The starting design was a 68-residue helical minibinder, modelled against the UPF0102 protein B0F89_11286 from Campylobacterota.

Target sequence: MIGKTLSKNKGNLAENKACEFLISQNFKIIEKNFYAKKLGEIDIIAKKNSIYHFCEVKSANDYETAVNNISKSKISKLTRSIDYYLQIKNLNTAYTLDAIIVVDEEITHLENITF

Starting binder: EQLGKDIARVMELSLRDGLLTDEEVQEEIRKLVKKHFSDKSREERAMIYLKILYAGNRMEKDWKAENQ

In silico complex, binder last:
């Protein structure tokens, strides 16, 4: 079963870069790869200044392609996954939905796409 | 400016069963952002694009809930 571990590590490279960026910006990483059953997955859950940031990480060979990979369907799944997380953690808290775009070593944090 | 009317048009076409696929909605929104925000940075345009997609998803969900 060692091959599953190596493949998972490869799939997490962009997420690891995103987490390192967030830590450098004084965010606390709360959870990675939160699984909301069949509703979806949240890549990174972080916190700064009492605000929860639910982050979707996308990488591609260029910025526009990475942004385009965030589809209507993906946003819908993220929204449902966030609602699930807040419910099971019994949280009534301020939060944002963020996108983190990773192109090579360039990290762009698109903060609060809901407003 | 004509932005609000353009967005409303795209959402109306999307909500009328099968007129636009998800990919077609995404492309129409990309065109609107390019048309109305050509003077903004790529990051600003990406944010506007994503915000419109999110808002459109909320409208679509609300419409479907009302029509059972």
């Amino acid at each position: 079963m060692i091959g599953k571990t190596l493949s998972k590590n490869k799939g997490n490279l962009a997420e690891n870069k995103a987490c390192e960026f967030l830590i450098s910006q004084n965010f606390k990483i709360i959870e990675k790869n939160f699984y909301a059953k069949k509703l979806g997955e949240i890549d990174i859950i972080a916190k700064k200044n009492s605000i929860y940031h639910f982050c979707e990480v996308k990488s591609a060979n260029d910025y526009e392609t990475a942004v385009n990979n965030i589809s209507k369907s993906k946003i819908s799944k993220l929204t449902r996954s966030i609602d699930y997380y807040l419910q099971i953690k019994n949280l009534n808290t301020a939060y944002t939905l963020d996108a983190i775009i990773v192109v090579d070593e360039e990290i762009t944090h698109l903060e609060n796409i809901t407003f | 400016e004509q932005l609000g009317k353009d967005i409303a048009r795209v959402m109306e076409l999307s909500l009328r069963d099968g007129l636009l696929t998800d990919e077609e909605v995404q492309e129409e929104i990309r065109k609107l952002v390019k048309k109305h925000f050509s003077d903004k940075s790529r990051e600003e345009r990406a944010m506007i694009y994503l915000k419109i997609l999110y808002a459109g998803n909320r409208m679509e969900k609300d419409w479907k809930a009302e029509n059972q």

The binder's third helix made most of the contacts. Its Ala46, Met47, Tyr49, Leu50, Leu53 and Tyr54 covered a largely hydrophobic target surface that included Tyr63, Val67, Ile70, Ile75, Leu110 and Ile113. Asp22, Val25 and Gln26 from the binder's second helix joined Asn57 and Glu60 from the third around target Lys72. All structures and binding outcomes described here were computed rather than measured.

## Position 1

Serine in place of binder Glu1 was predicted to be beneficial, and this variant became the current lead. Neither residue made a lasting target contact from the tip of the chain. Elsewhere, binder Asp22 gained a salt bridge to target Lys72, and binder Asn57 traded a hydrogen bond to that lysine for packing on target Ile75 and Ser76. No direct contact explains the gain.

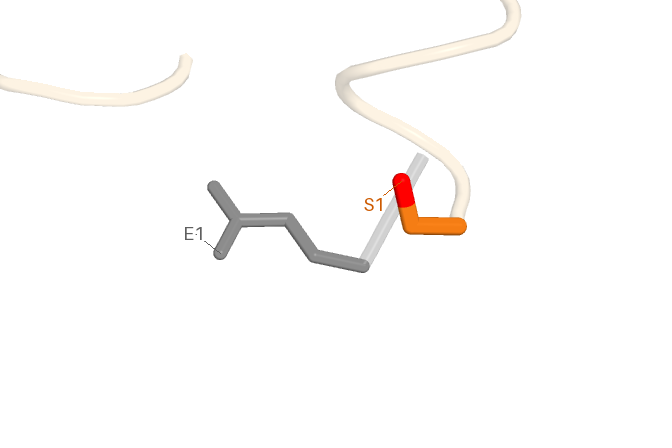
Serine (orange) in place of binder Glu1 (gray), with no target residue, blue in other close-ups, near enough to draw. Throughout, dashed lines are the polar contacts of just the one model drawn; the discussion ignores those that don't recur across predictions.

## Position 50

With methionine in place of Leu50, in the binder's third helix, computed binding held steady, so leucine stayed. Methionine still met target Ile70 and Ile113 and also reached Ala99 and Leu110, while binder Asn57 lost its packing on target Ile75 and Ser76. This greasy patch seemed to accept either hydrophobic side chain.

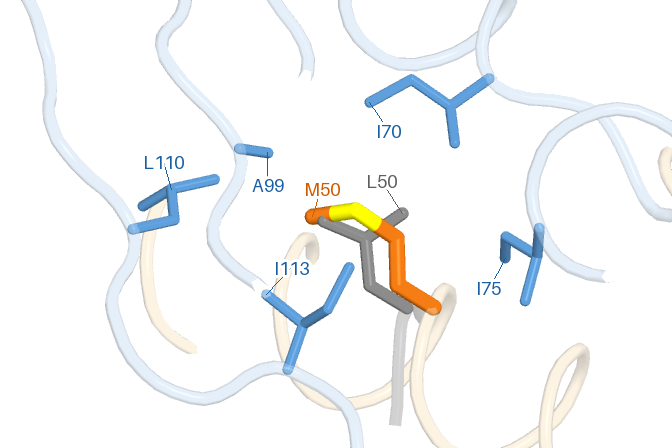
Methionine in place of binder Leu50, with target Ile70, Ala99, Leu110 and Ile113.

## Position 26

Aspartate in place of Gln26, in the binder's second helix, ranked better and was carried forward. Both side chains lay against target Ser71 and Lys72 and hydrogen-bonded to the lysine's backbone. Binder Leu53 now touched target Ser71 too. A shorter, negatively charged side chain may have suited the neighbourhood of a lysine.

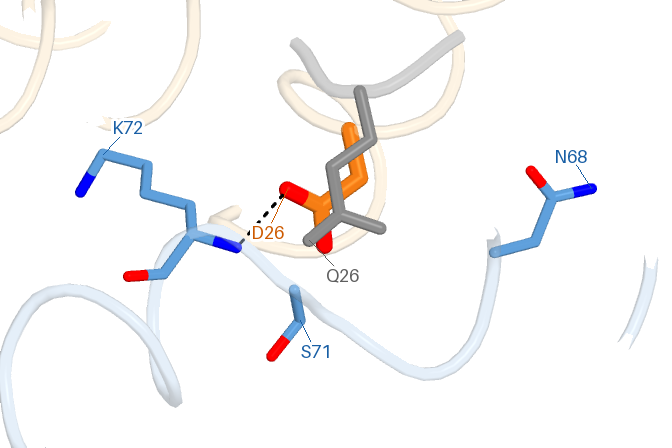
Aspartate in place of binder Gln26, with target Asn68, Ser71 and Lys72.

## Positions 30 and 47

Tyrosine in place of binder Arg30, together with isoleucine in place of Met47, sent computed binding down, and neither was kept. On the second helix, arginine had rested against target Asn68, whereas tyrosine only grazed Glu64, Val67 and Asn68. On the third, isoleucine retained methionine's contact with target Leu110 but lost Ile113. Either loosened contact could have mattered.

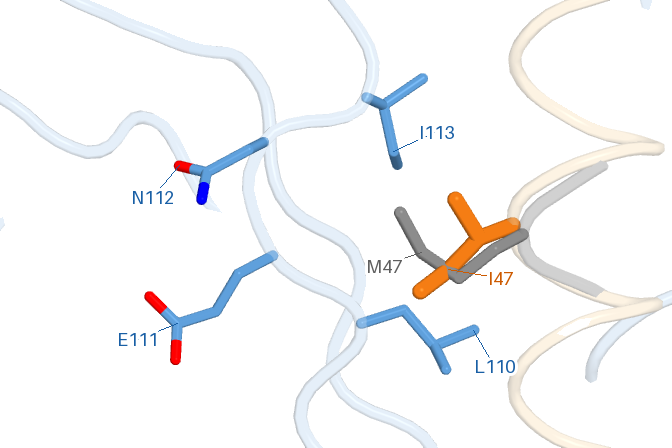
Isoleucine in place of binder Met47, with target Leu110 through Ile113.

## Position 57

Aspartate in place of Asn57, in the binder's third helix, was predicted to be neutral and was set aside. It preserved packing on target Ser76 and a hydrogen bond to Thr79, but lost the Ile75 contact and the hydrogen bond to Ser76. This polar edge appeared to tolerate a negative charge without rewarding it.

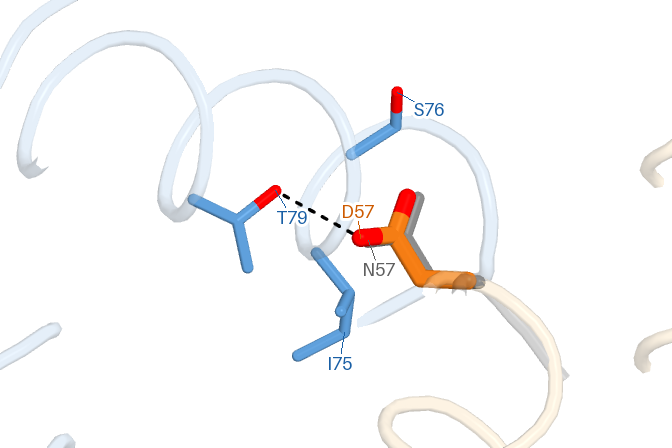
Aspartate in place of binder Asn57, with target Ile75, Ser76 and Thr79.

## Position 22

With glutamate in place of Asp22, in the binder's second helix, computed binding went up, giving a new lead. Aspartate had formed a salt bridge with target Lys72, while the longer glutamate merely brushed Ser73. Binder Asp26 also stopped packing against the lysine. These contacts do not account for the improvement.

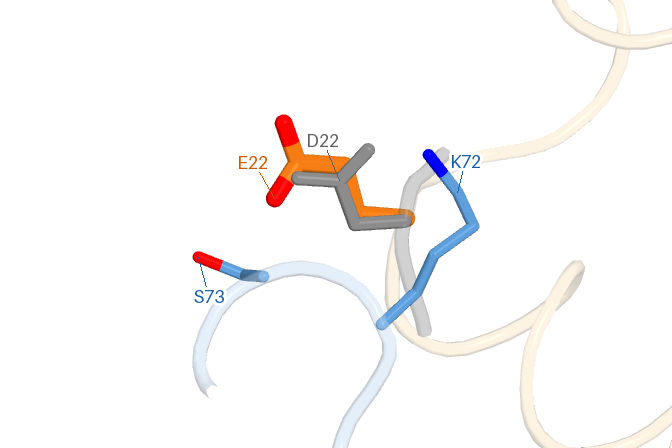
Glutamate in place of binder Asp22, with target Lys72 and Ser73.

## Position 42

Leucine in place of Arg42, early in the binder's third helix, ranked level with the current lead, so arginine remained. Leucine still leaned on target Tyr63 but could not form arginine's salt bridge to Glu106. That bridge may have been dispensable, or offset by new packing of binder Glu43 against target Thr108 and Leu110.

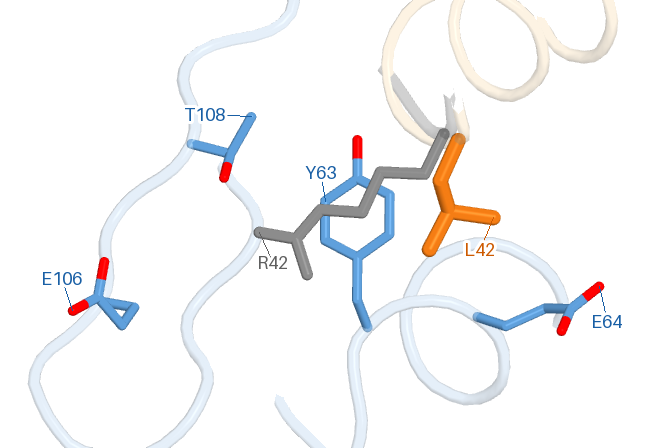
Leucine in place of binder Arg42, with target Tyr63, Glu106 and Thr108.

## Position 46

Serine in place of binder Ala46, a turn further along, left computed binding about the same and was not adopted. Alanine had nestled against target Tyr63 and Val67. Serine hydrogen-bonded to Tyr63 and touched Val67 and Leu110. The new bond may only have repaid the cost of taking a hydroxyl out of water.

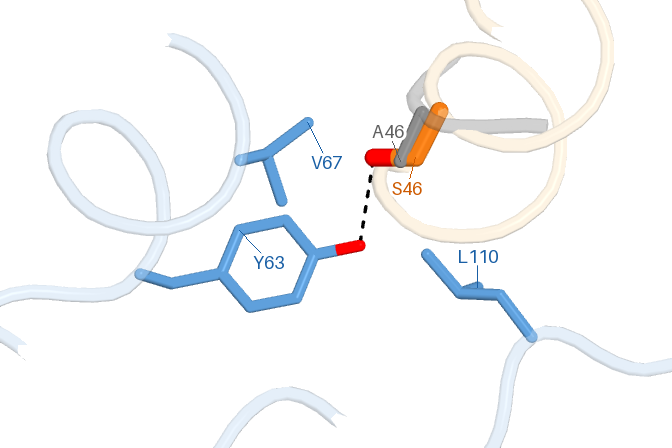
Serine in place of binder Ala46, with target Tyr63, Val67 and Leu110.

## Position 47

Alanine in place of binder Met47 was predicted to be neutral, and the lead was unchanged. Methionine had spanned target Leu110 and Ile113, whereas alanine scarcely reached Leu110. Binder Leu50 gained contact with target Ile75. The long side chain seemed unnecessary, so lost reach alone probably did not explain the earlier drop in the variant containing isoleucine here.

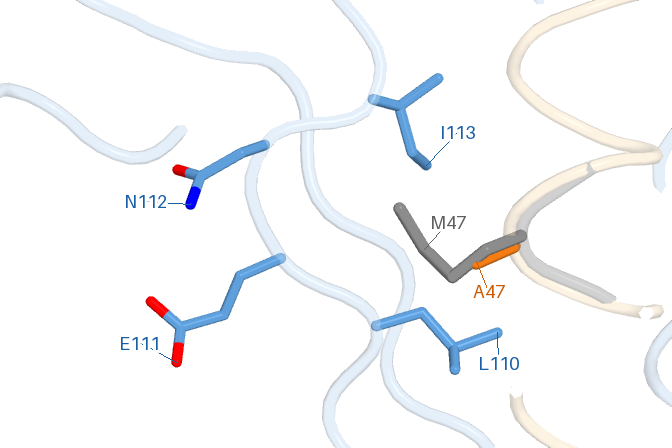
Alanine in place of binder Met47, with target Leu110 through Ile113.

## Position 53, tryptophan

Tryptophan in place of Leu53, midway along the binder's third helix, ranked far worse and was dropped. Leucine had fitted against target Ser71, Lys72 and Ile75. The variant could not be placed reliably on the target, leaving its contacts unknown. The indole ring was plausibly too large for this central site.

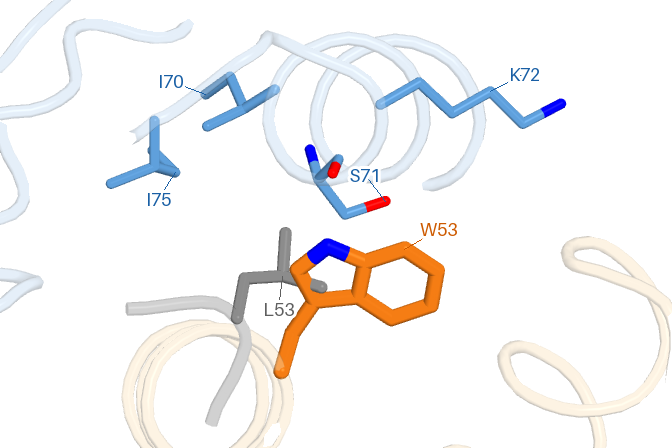
Tryptophan in place of binder Leu53, with target Ile70, Ser71, Lys72 and Ile75.

## Position 56

With glutamate in place of Gly56, in the binder's third helix, computed binding went down sharply, and glycine stayed. Glycine had hardly met target Lys72. Glutamate pressed against it without forming a salt bridge, while binder Val25 lost its packing on that lysine and binder Asn57 lost its hydrogen bonds to it. Despite the complementary charge, the added side chain may have crowded the site.

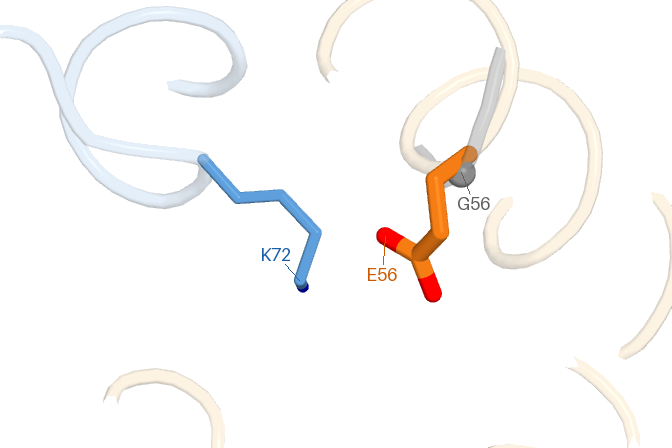
Glutamate in place of binder Gly56, with target Lys72.

## Positions 29 and 55

Phenylalanine in place of binder Ile29, combined with isoleucine in place of Ala55, was predicted to be beneficial, and both entered the lead. Neither original residue had touched the target consistently. On the second helix, phenylalanine just skimmed target Lys72, while the new isoleucine on the third stayed off the interface.

Elsewhere, binder Leu53 gained target Ile70, binder Tyr54 gained target Thr79, and binder Asn57 moved its hydrogen bonding from target Lys72 to Ser76. The larger hydrophobic side chains may have adjusted the binder's own packing, though neither can be credited alone.

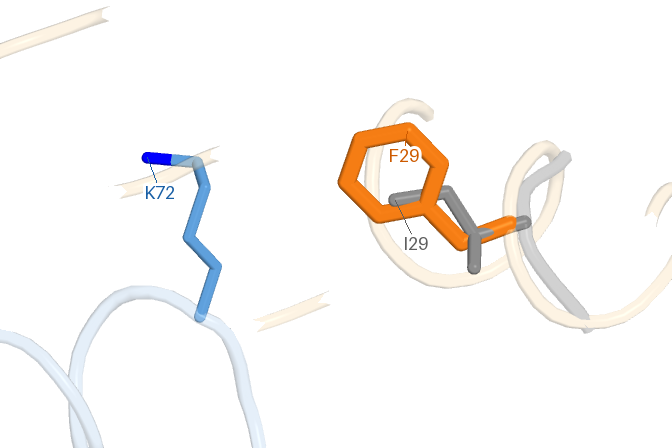
Phenylalanine in place of binder Ile29, with target Lys72.

## Positions 26 and 42

A variant with alanine in place of binder Asp26 and asparagine in place of Arg42 ranked worse and was not retained. Alanine gave up aspartate's contact with target Ser71 and its hydrogen bond to the Lys72 backbone. Asparagine stayed against target Tyr63 but lost the Glu106 salt bridge. Since leucine had shed that bridge without penalty, position 26 is the likelier cause, although it was not isolated.

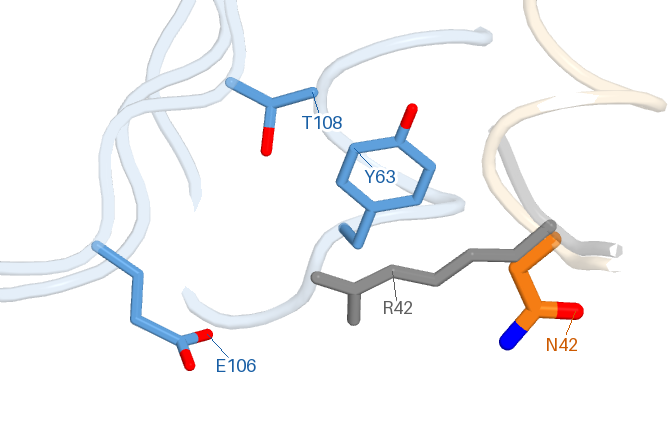
Asparagine in place of binder Arg42, with target Tyr63, Glu106 and Thr108.

## Positions 47 and 56

Lysine in place of binder Met47, paired with valine in place of Gly56, was predicted to be deleterious, so the current lead stood. Lysine exchanged packing on target Leu110 and Ile113 for a hydrogen bond to the Glu111 backbone. Valine pushed against target Lys72, which lost its contact with binder Val25 and a salt bridge that binder Glu22 had formed by this stage. Crowding at position 56 would fit the earlier glutamate result, but a charge beside the hydrophobic patch may also have contributed.

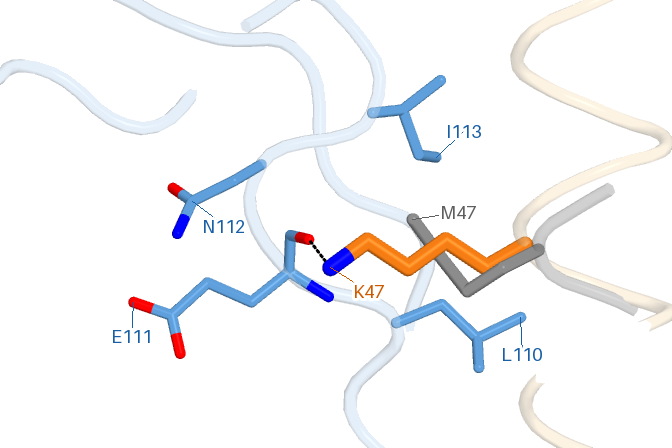
Lysine in place of binder Met47, with target Leu110 through Ile113.

## Position 11

Glutamate in place of Met11, in the binder's first helix, ranked about the same and was not carried forward. Like methionine, it lay against target Lys72, and it added a salt bridge. However, binder Glu22 lost its own bridge to that lysine, and binder Val25 lost its packing there. One acidic partner apparently stood in for another.

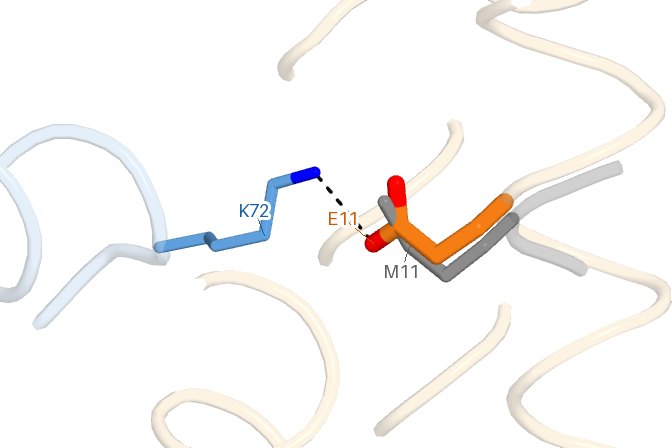
Glutamate in place of binder Met11, with target Lys72.

## Position 53, glutamate

Glutamate in place of binder Leu53 was predicted to be strongly deleterious, and leucine was retained. Leucine had sat among target Ile70, Ser71, Lys72 and Ile75. With glutamate, the binder docked differently, and this residue met target Leu110 instead. Burying a carboxylate beside the isoleucines was probably too costly for the original arrangement.

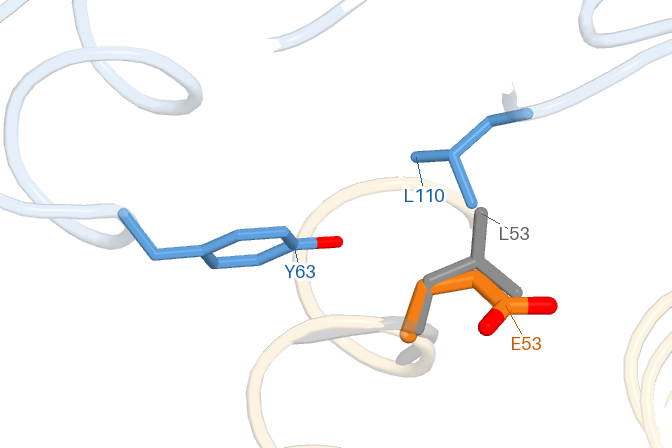
Glutamate in place of binder Leu53, with the old binder laid onto the new pose beside target Tyr63 and Leu110.

## What the predictions favor

The best design overall carried Ser1, Glu22, Asp26, Phe29 and Ile55. It ranked far better than the start, and its interface was predicted with confidence.

Final binder: SQLGKDIARVMELSLRDGLLTEEEVDEEFRKLVKKHFSDKSREERAMIYLKILYIGNRMEKDWKAENQ

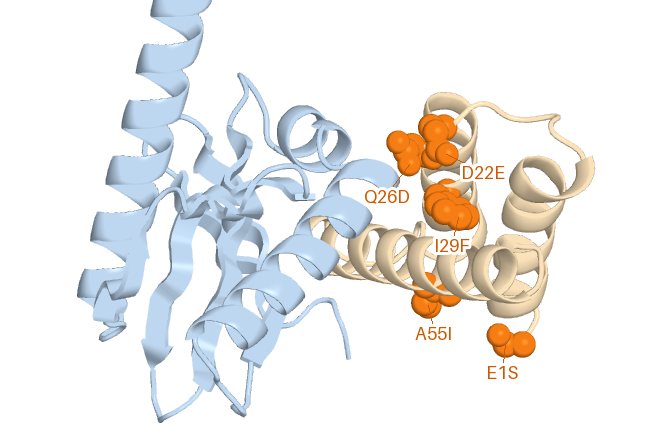
The final complex, with the target pale blue, the binder pale orange and side chains that differ from the start as orange spheres.

The predictions favored a helix presenting hydrophobic side chains to target Val67, Ile70, Ile75 and Ile113, here through binder Tyr49, Leu50, Leu53 and Tyr54. Position 53 did best with a medium-sized aliphatic residue, and position 50 accepted leucine or methionine. Larger hydrophobic residues at 29 and 55 were favored as a pair. Positions 42, 46, 47 and 57 each tolerated the replacement tried there alone.

Around target Lys72, the favored arrangement had binder Asp26 bonding to the backbone, Glu22 and Glu60 pairing with the charge, Met11 and Val25 packing alongside, and Gly56 leaving room. Another acid at position 11 brought no predicted gain. Above all, the predictions argued against a bulky ring or negative charge at 53 and against crowding the lysine from 56.